Editing a nanobody against an Ixodes BEN domain-containing protein

Target, the BEN domain-containing protein from Ixodes: MTHLLKLPSDQRFTKDLMRCIWSIEDLQQRSVTGQASRRLAKLGAVAKQALTPRKVAAVKNALSYYIQHHPNPQAANLQEDHAVRVRQMNNIMTNFLSDLGRPARRRSAE

Starting nanobody, numbered sequentially along the chain: EVQLVESGGGLVQAGDSLRLSCTASGRTSDIFIVAWFRQAPGKEREFVSVIIRGAGYTDYADSVRGRFSISADSAKNTVYLQMNSLKPEDTAVYYCAVRGPGQILSYKRAESYDHWGQGTQVTVSS

All structures and binding effects here are computed, not measured, and may be mistaken.

Step 1. The edits are I to Y at position 33, A to M at 55 and S to G at 106. Binder I33 touches target C20, A55 meets target A58, N61 and A62, and S106 grazes target R19 and C20. Is predicted affinity left intact? Result: No, it drops, and no reliable pose emerges. The larger side chains may crowd the interface. The starting design remains the parent.

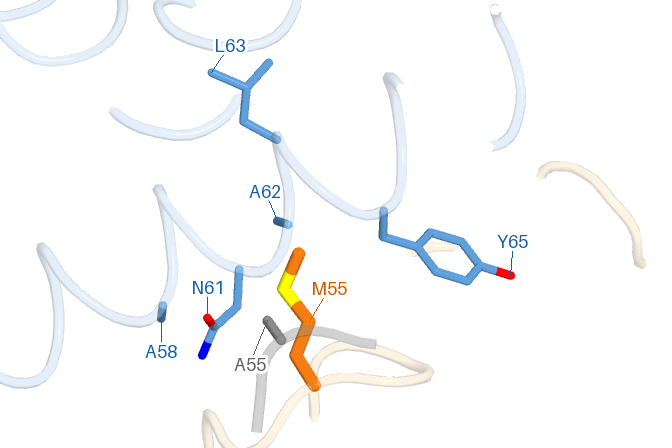
A to M at 55 on the parent's pose, near target A58, N61 and A62, with old side chains gray, new ones orange and target residues blue. In every panel, a dashed line is a polar contact in that particular model; only those that persist from model to model count as bonds in the text.

Step 2. The edits are F to K at position 32, I to P at 52 and L to K at 105. The old residues touch target Y65, I21 and, faintly, C20, respectively. Is the variant predicted to bind less or more avidly than the parent? Result: Less avidly, with an uncertain pose. Giving up three hydrophobic side chains is a plausible cause.

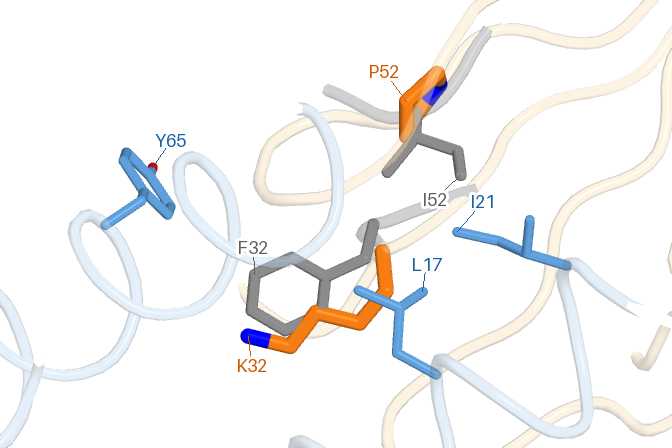
F to K at 32 and I to P at 52 on the parent's pose, near target L17, I21 and Y65.

Step 3. The edit is A to M at position 55 alone, in CDR2. The alanine rests against target A58 and A62, and its backbone hydrogen-bonds to target N61. What is the net effect on predicted binding? Result: A net loss, with no dependable pose. There is probably too little room for methionine against this helix.

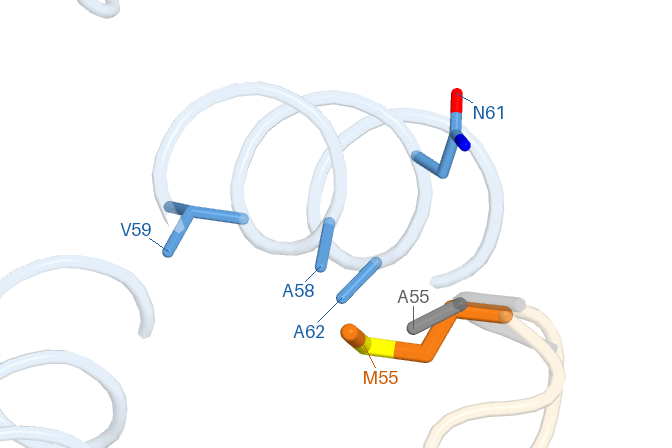
A to M at 55, near target A58, N61 and A62.

Step 4. The edits are F to H at position 32, I to F at 52 and L to F at 105, whose parent residues touch target Y65, I21 and, faintly, C20. Is this favourable or unfavourable for modelled binding? Result: Unfavourable, and the placement is doubtful. The new rings may fit poorly, but no single edit can be blamed.

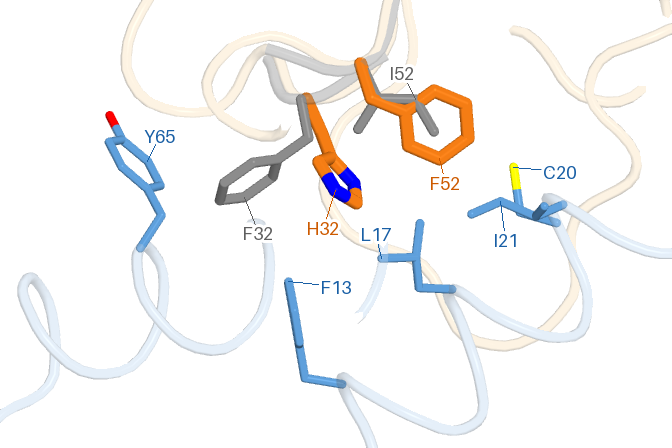
I to F at 52 and F to H at 32 on the parent's pose, near target I21 and Y65.

Step 5. The edits are T to Y at position 58, I to D at 104 and Y to R at 107. Binder T58 makes a backbone hydrogen bond to target R54, I104 brushes target R19 and C20, and Y107 covers target C20 and I21. Does the variant gain or lose predicted affinity? Result: It loses affinity and lacks a trustworthy pose. Charges may suit this nonpolar patch badly.

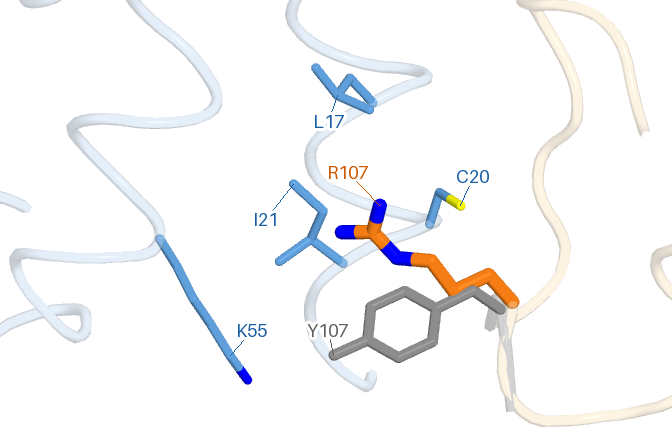
Y to R at 107 on the parent's pose, near target C20 and I21.

Step 6. The edit is K to R at position 108, a CDR3 residue with no stable target contact. Is the prediction a stronger binder, a weaker binder or no change? Result: A stronger binder, and the new parent. The arginine makes no lasting contact either, though binder I33 now reaches target L17, so the effect is probably indirect.

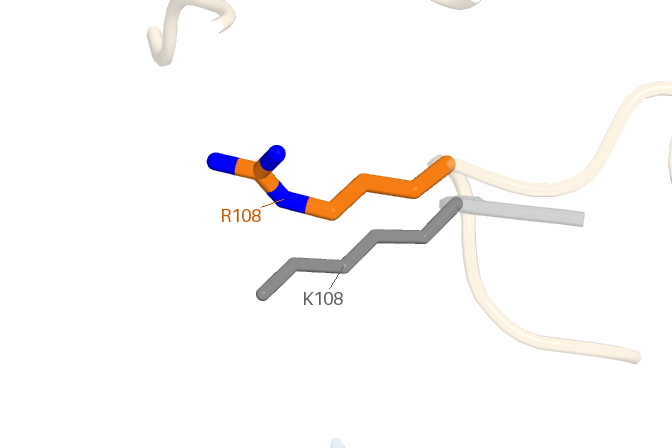
K to R at 108, with no target residue close enough to draw.

Step 7. The edits are R to K at position 53, Y to V at 57 and S to G at 106. Binder R53 hydrogen-bonds to target Y65, Y57 lies against target R54, K55 and A58, and S106 skims target R19 and C20. Does predicted affinity stay intact? Result: No, it drops sharply, with no reliable pose. The shorter side chains may fall short of their partners.

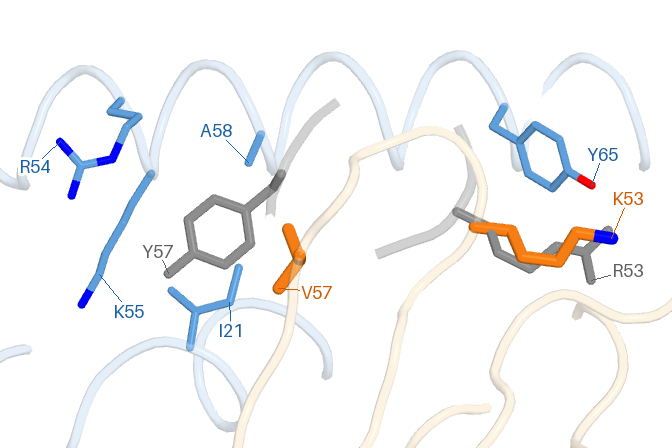
Y to V at 57 and R to K at 53, near target R54, K55, A58 and Y65.

Step 8. The edit is T to I at position 58, where the binder's backbone hydrogen-bonds to target R54. Does the modelled variant bind less or more avidly? Result: Less avidly, and its pose is uncertain. A backbone bond could survive this edit, so the contacts do not explain the loss.

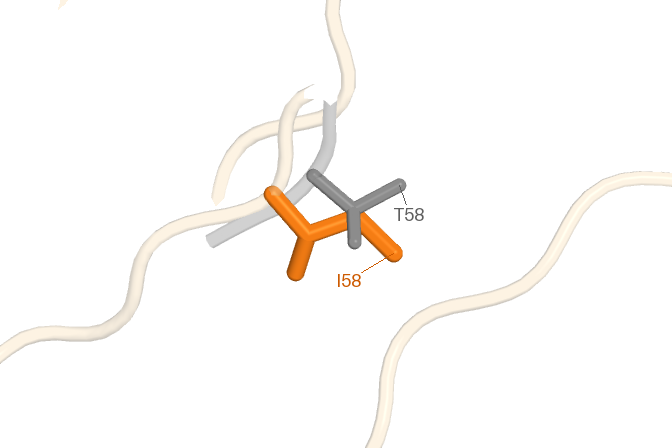
T to I at 58, with no target residue close enough to draw.

Step 9. The edits are I to F at position 52, Y to H at 57 and S to G at 106. Binder I52 touches target I21, Y57 meets target R54, K55 and A58, and S106 grazes target R19 and C20. What is the net effect on computed binding? Result: A large loss, without a convincing pose. Phenylalanine at 52 features in a second loss, though never alone.

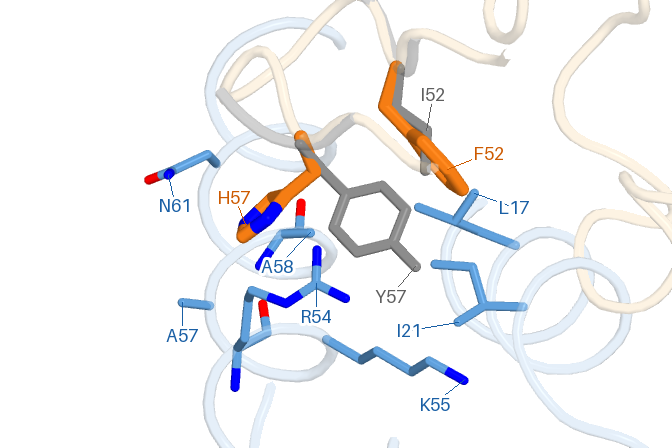
Y to H at 57 and I to F at 52 on the parent's pose, near target I21, R54, K55 and A58.

Step 10. The edit is Y to L at position 57, whose ring lies against target R54, K55 and A58. Is it favourable or unfavourable for predicted binding? Result: Favourable, and it is carried forward. Leucine keeps target A58 and reaches I21, probably fitting between these nonpolar residues better than a ring. Binder D30 and F32 also change partners, gaining contacts near the target's N-terminus, including a salt bridge from D30 to K6.

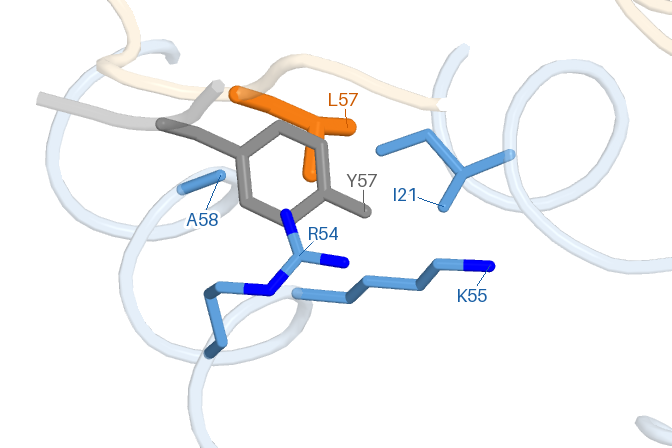
Y to L at 57, near target I21, R54, K55 and A58.

Step 11. The edits are G to V at position 54, P to L at 101 and I to P at 104. Binder G54 brushes target N61, P101 touches target T2 and H3, and I104 meets target D16 and R19. Is predicted affinity gained or lost? Result: It is gained, and all three edits enter the parent. The pose shifts, and the salt bridge to target K6 goes. Binder V54 meets target Y65, while P104 makes only slight contact. Binder L101 forms backbone hydrogen bonds with target T2 and nestles among L4, L7, F13, D16, L17 and C20. Filling this mostly hydrophobic site may help, though the edits are not tested separately.

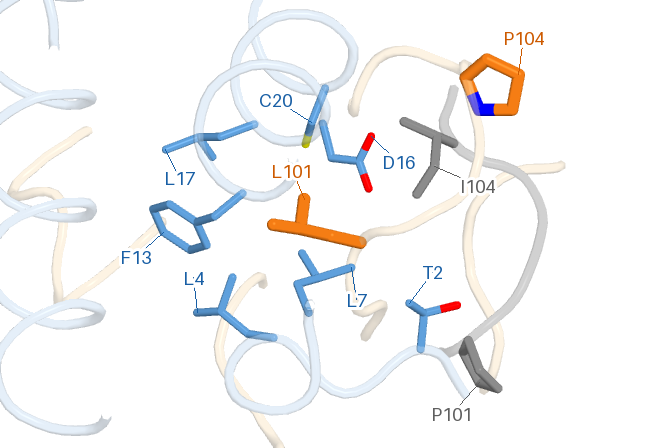
P to L at 101 and I to P at 104, with the old binder on the new pose, near target F13, D16, L17 and C20.

Step 12. The edit is L to F at position 57, which sits against target I21 and A58. Is the predicted binder stronger, weaker or unchanged? Result: Weaker. Like the earlier tyrosine, the ring lies on target R54, K55 and A58 and misses I21, suggesting that shape matters here. Binder D59 loses its salt bridge to target K55, and binder L101 its bonds to target T2.

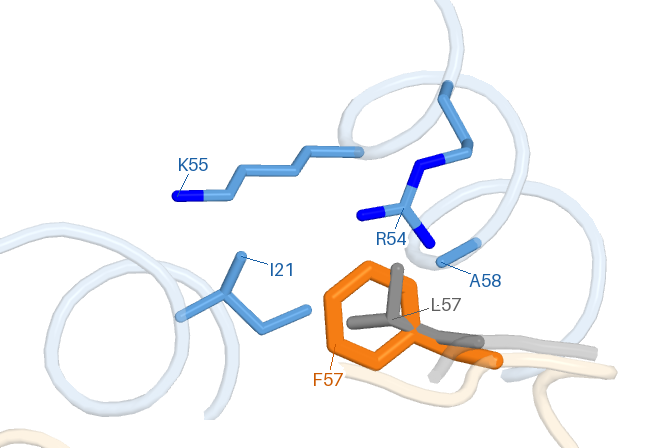
L to F at 57, near target I21, R54, K55 and A58.

Step 13. The edits are A to D at position 55, T to P at 58 and Y to R at 107. The old residues make backbone hydrogen bonds to target N61, R54 and C20, respectively; A55 also touches target A58, and Y107 target C20 and I21. Is modelled affinity left intact? Result: No, it falls steeply, with no dependable pose. Proline lacks a backbone NH, and both new charges would face nonpolar surface; either could hurt.

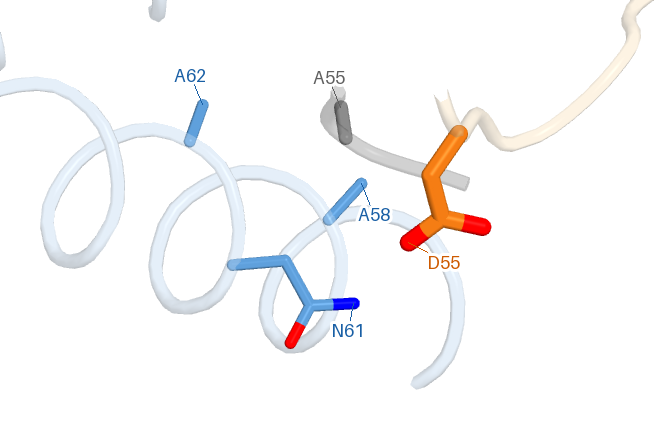
A to D at 55 on the parent's pose, near target A58, N61 and A62.

Step 14. The edits are L to I at position 101, G to W at 102 and Y to W at 107. Binder L101 fills the site around target F13 and L17, G102 skims target D16, and Y107 covers target C20 and I21. Is predicted binding less or more avid? Result: Far less avid, with a doubtful pose. Two tryptophans may overcrowd CDR3.

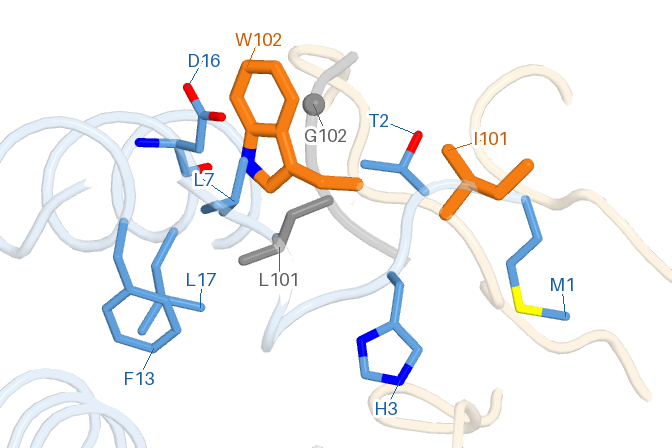
L to I at 101 and G to W at 102 on the parent's pose, near target F13, D16 and L17.

Step 15. The edits are D to S at position 30, I to V at 33 and S to P at 106. Binder D30 hydrogen-bonds to target H3, I33 grazes target C20, and S106 brushes target R19, C20, W22 and S23. What is the net effect on predicted binding? Result: A net gain, and all three are kept. Binder S30 has no stable contact, V33 still grazes target C20, P106 rests on target S23, and F32 gains target F13. Binder L101 lets go of target T2 and L4. Proline may stiffen CDR3 usefully, but its share is unknown.

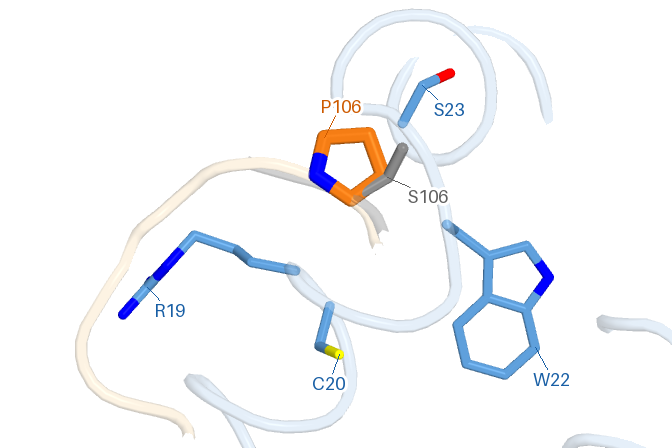
S to P at 106, near target R19, C20, W22 and S23.

Step 16. The edits are L to A at position 57, R to K at 99 and L to R at 105. Binder L57 touches target I21 and A58, R99 leans on target C20, and L105 skims target R19 and C20. Is this favourable or unfavourable for computed binding? Result: Strongly unfavourable, with no reliable pose. Among other possible causes, alanine may be too short to reach target I21.

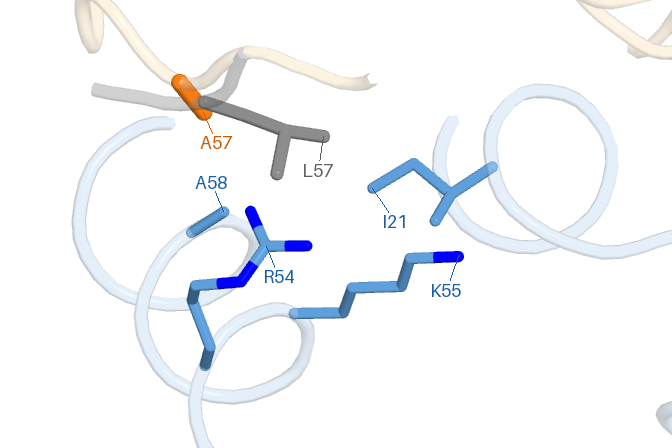
L to A at 57 on the parent's pose, near target I21 and A58.

Step 17. The edit is L to K at position 57, against target I21 and A58. Does the variant gain or lose predicted affinity? Result: It loses a great deal, and its placement is uncertain. Lysine would bring positive charge to a nonpolar spot beside target R54 and K55.

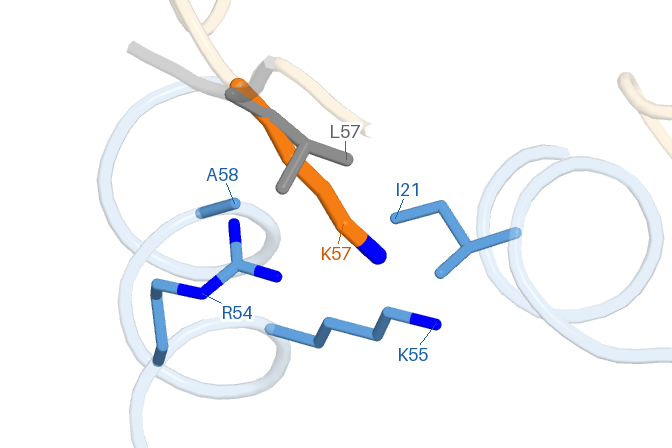
L to K at 57 on the parent's pose, near target I21, R54, K55 and A58.

Step 18. The edit is R to F at position 99, which leans on target C20. Is the prediction stronger, weaker or unchanged binding? Result: Much weaker. Binder F99 touches target L4 and C20 and makes a backbone hydrogen bond to T2, but the pose shifts. Binder L101 loses target F13 and L17, D59 loses target K55, and R27 nears the like-charged target K6. These costs seem to outweigh the new contacts.

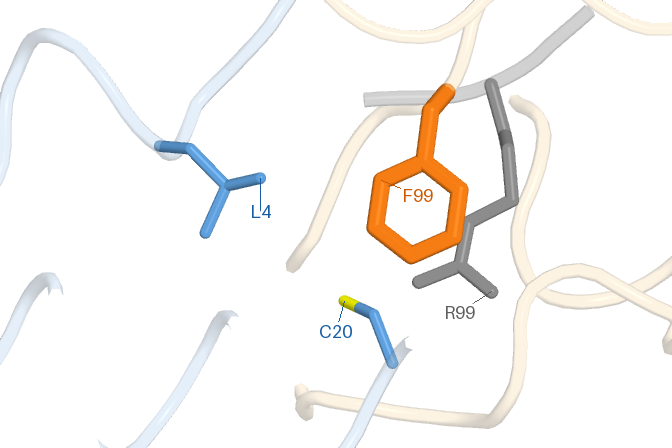
R to F at 99, near target L4 and C20.

Step 19. The edit is L to D at position 57, against target I21 and A58. Does predicted affinity stay intact? Result: No, it drops sharply, without a convincing pose. Despite the positive target residues nearby, aspartate fares like lysine, suggesting that the site needs nonpolar packing.

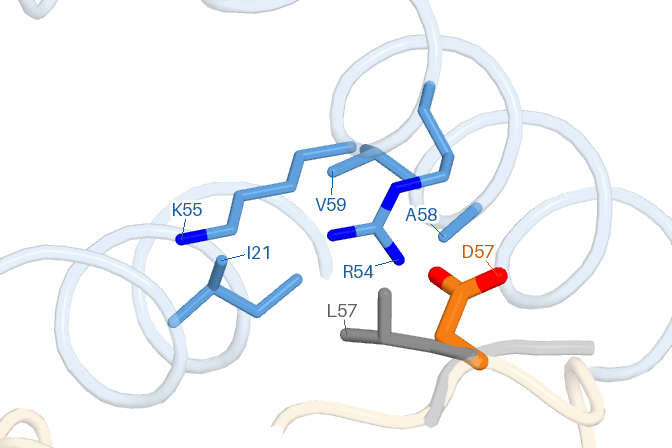
L to D at 57 on the parent's pose, near target I21, R54, K55 and A58.

The best design comes from step 15 and carries the edits of steps 6, 10, 11 and 15. It has a confidently modelled interface and is predicted to bind far better than the start.

Final sequence: EVQLVESGGGLVQAGDSLRLSCTASGRTSSIFVVAWFRQAPGKEREFVSVIIRVAGLTDYADSVRGRFSISADSAKNTVYLQMNSLKPEDTAVYYCAVRGLGQPLPYRRAESYDHWGQGTQVTVSS

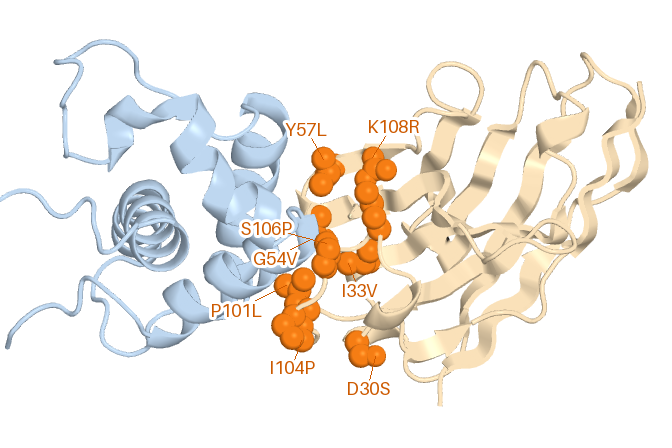
The final complex, with the target pale blue, the binder pale orange and side chains that differ from the start as orange spheres.

The predictions favor hydrophobic cover for target F13, L17, C20 and I21, supplied by binder F32, L101, Y107 and the side chain of R99, with P106 on target S23. In CDR2 they favor leucine at 57 between target I21 and A58, a small alanine at 55, and valine at 54 against target Y65. Backbone hydrogen bonds run from binder A55, T58 and Y107 to target N61, R54 and C20, and binder D59 pairs with target K55. The support for V54, L101 and P106 comes from grouped edits, whereas L57 and the indirectly acting R108 each help alone. The predictions argue against charges or rings at 57, methionine's bulk at 55, isoleucine at 58 and phenylalanine at 99.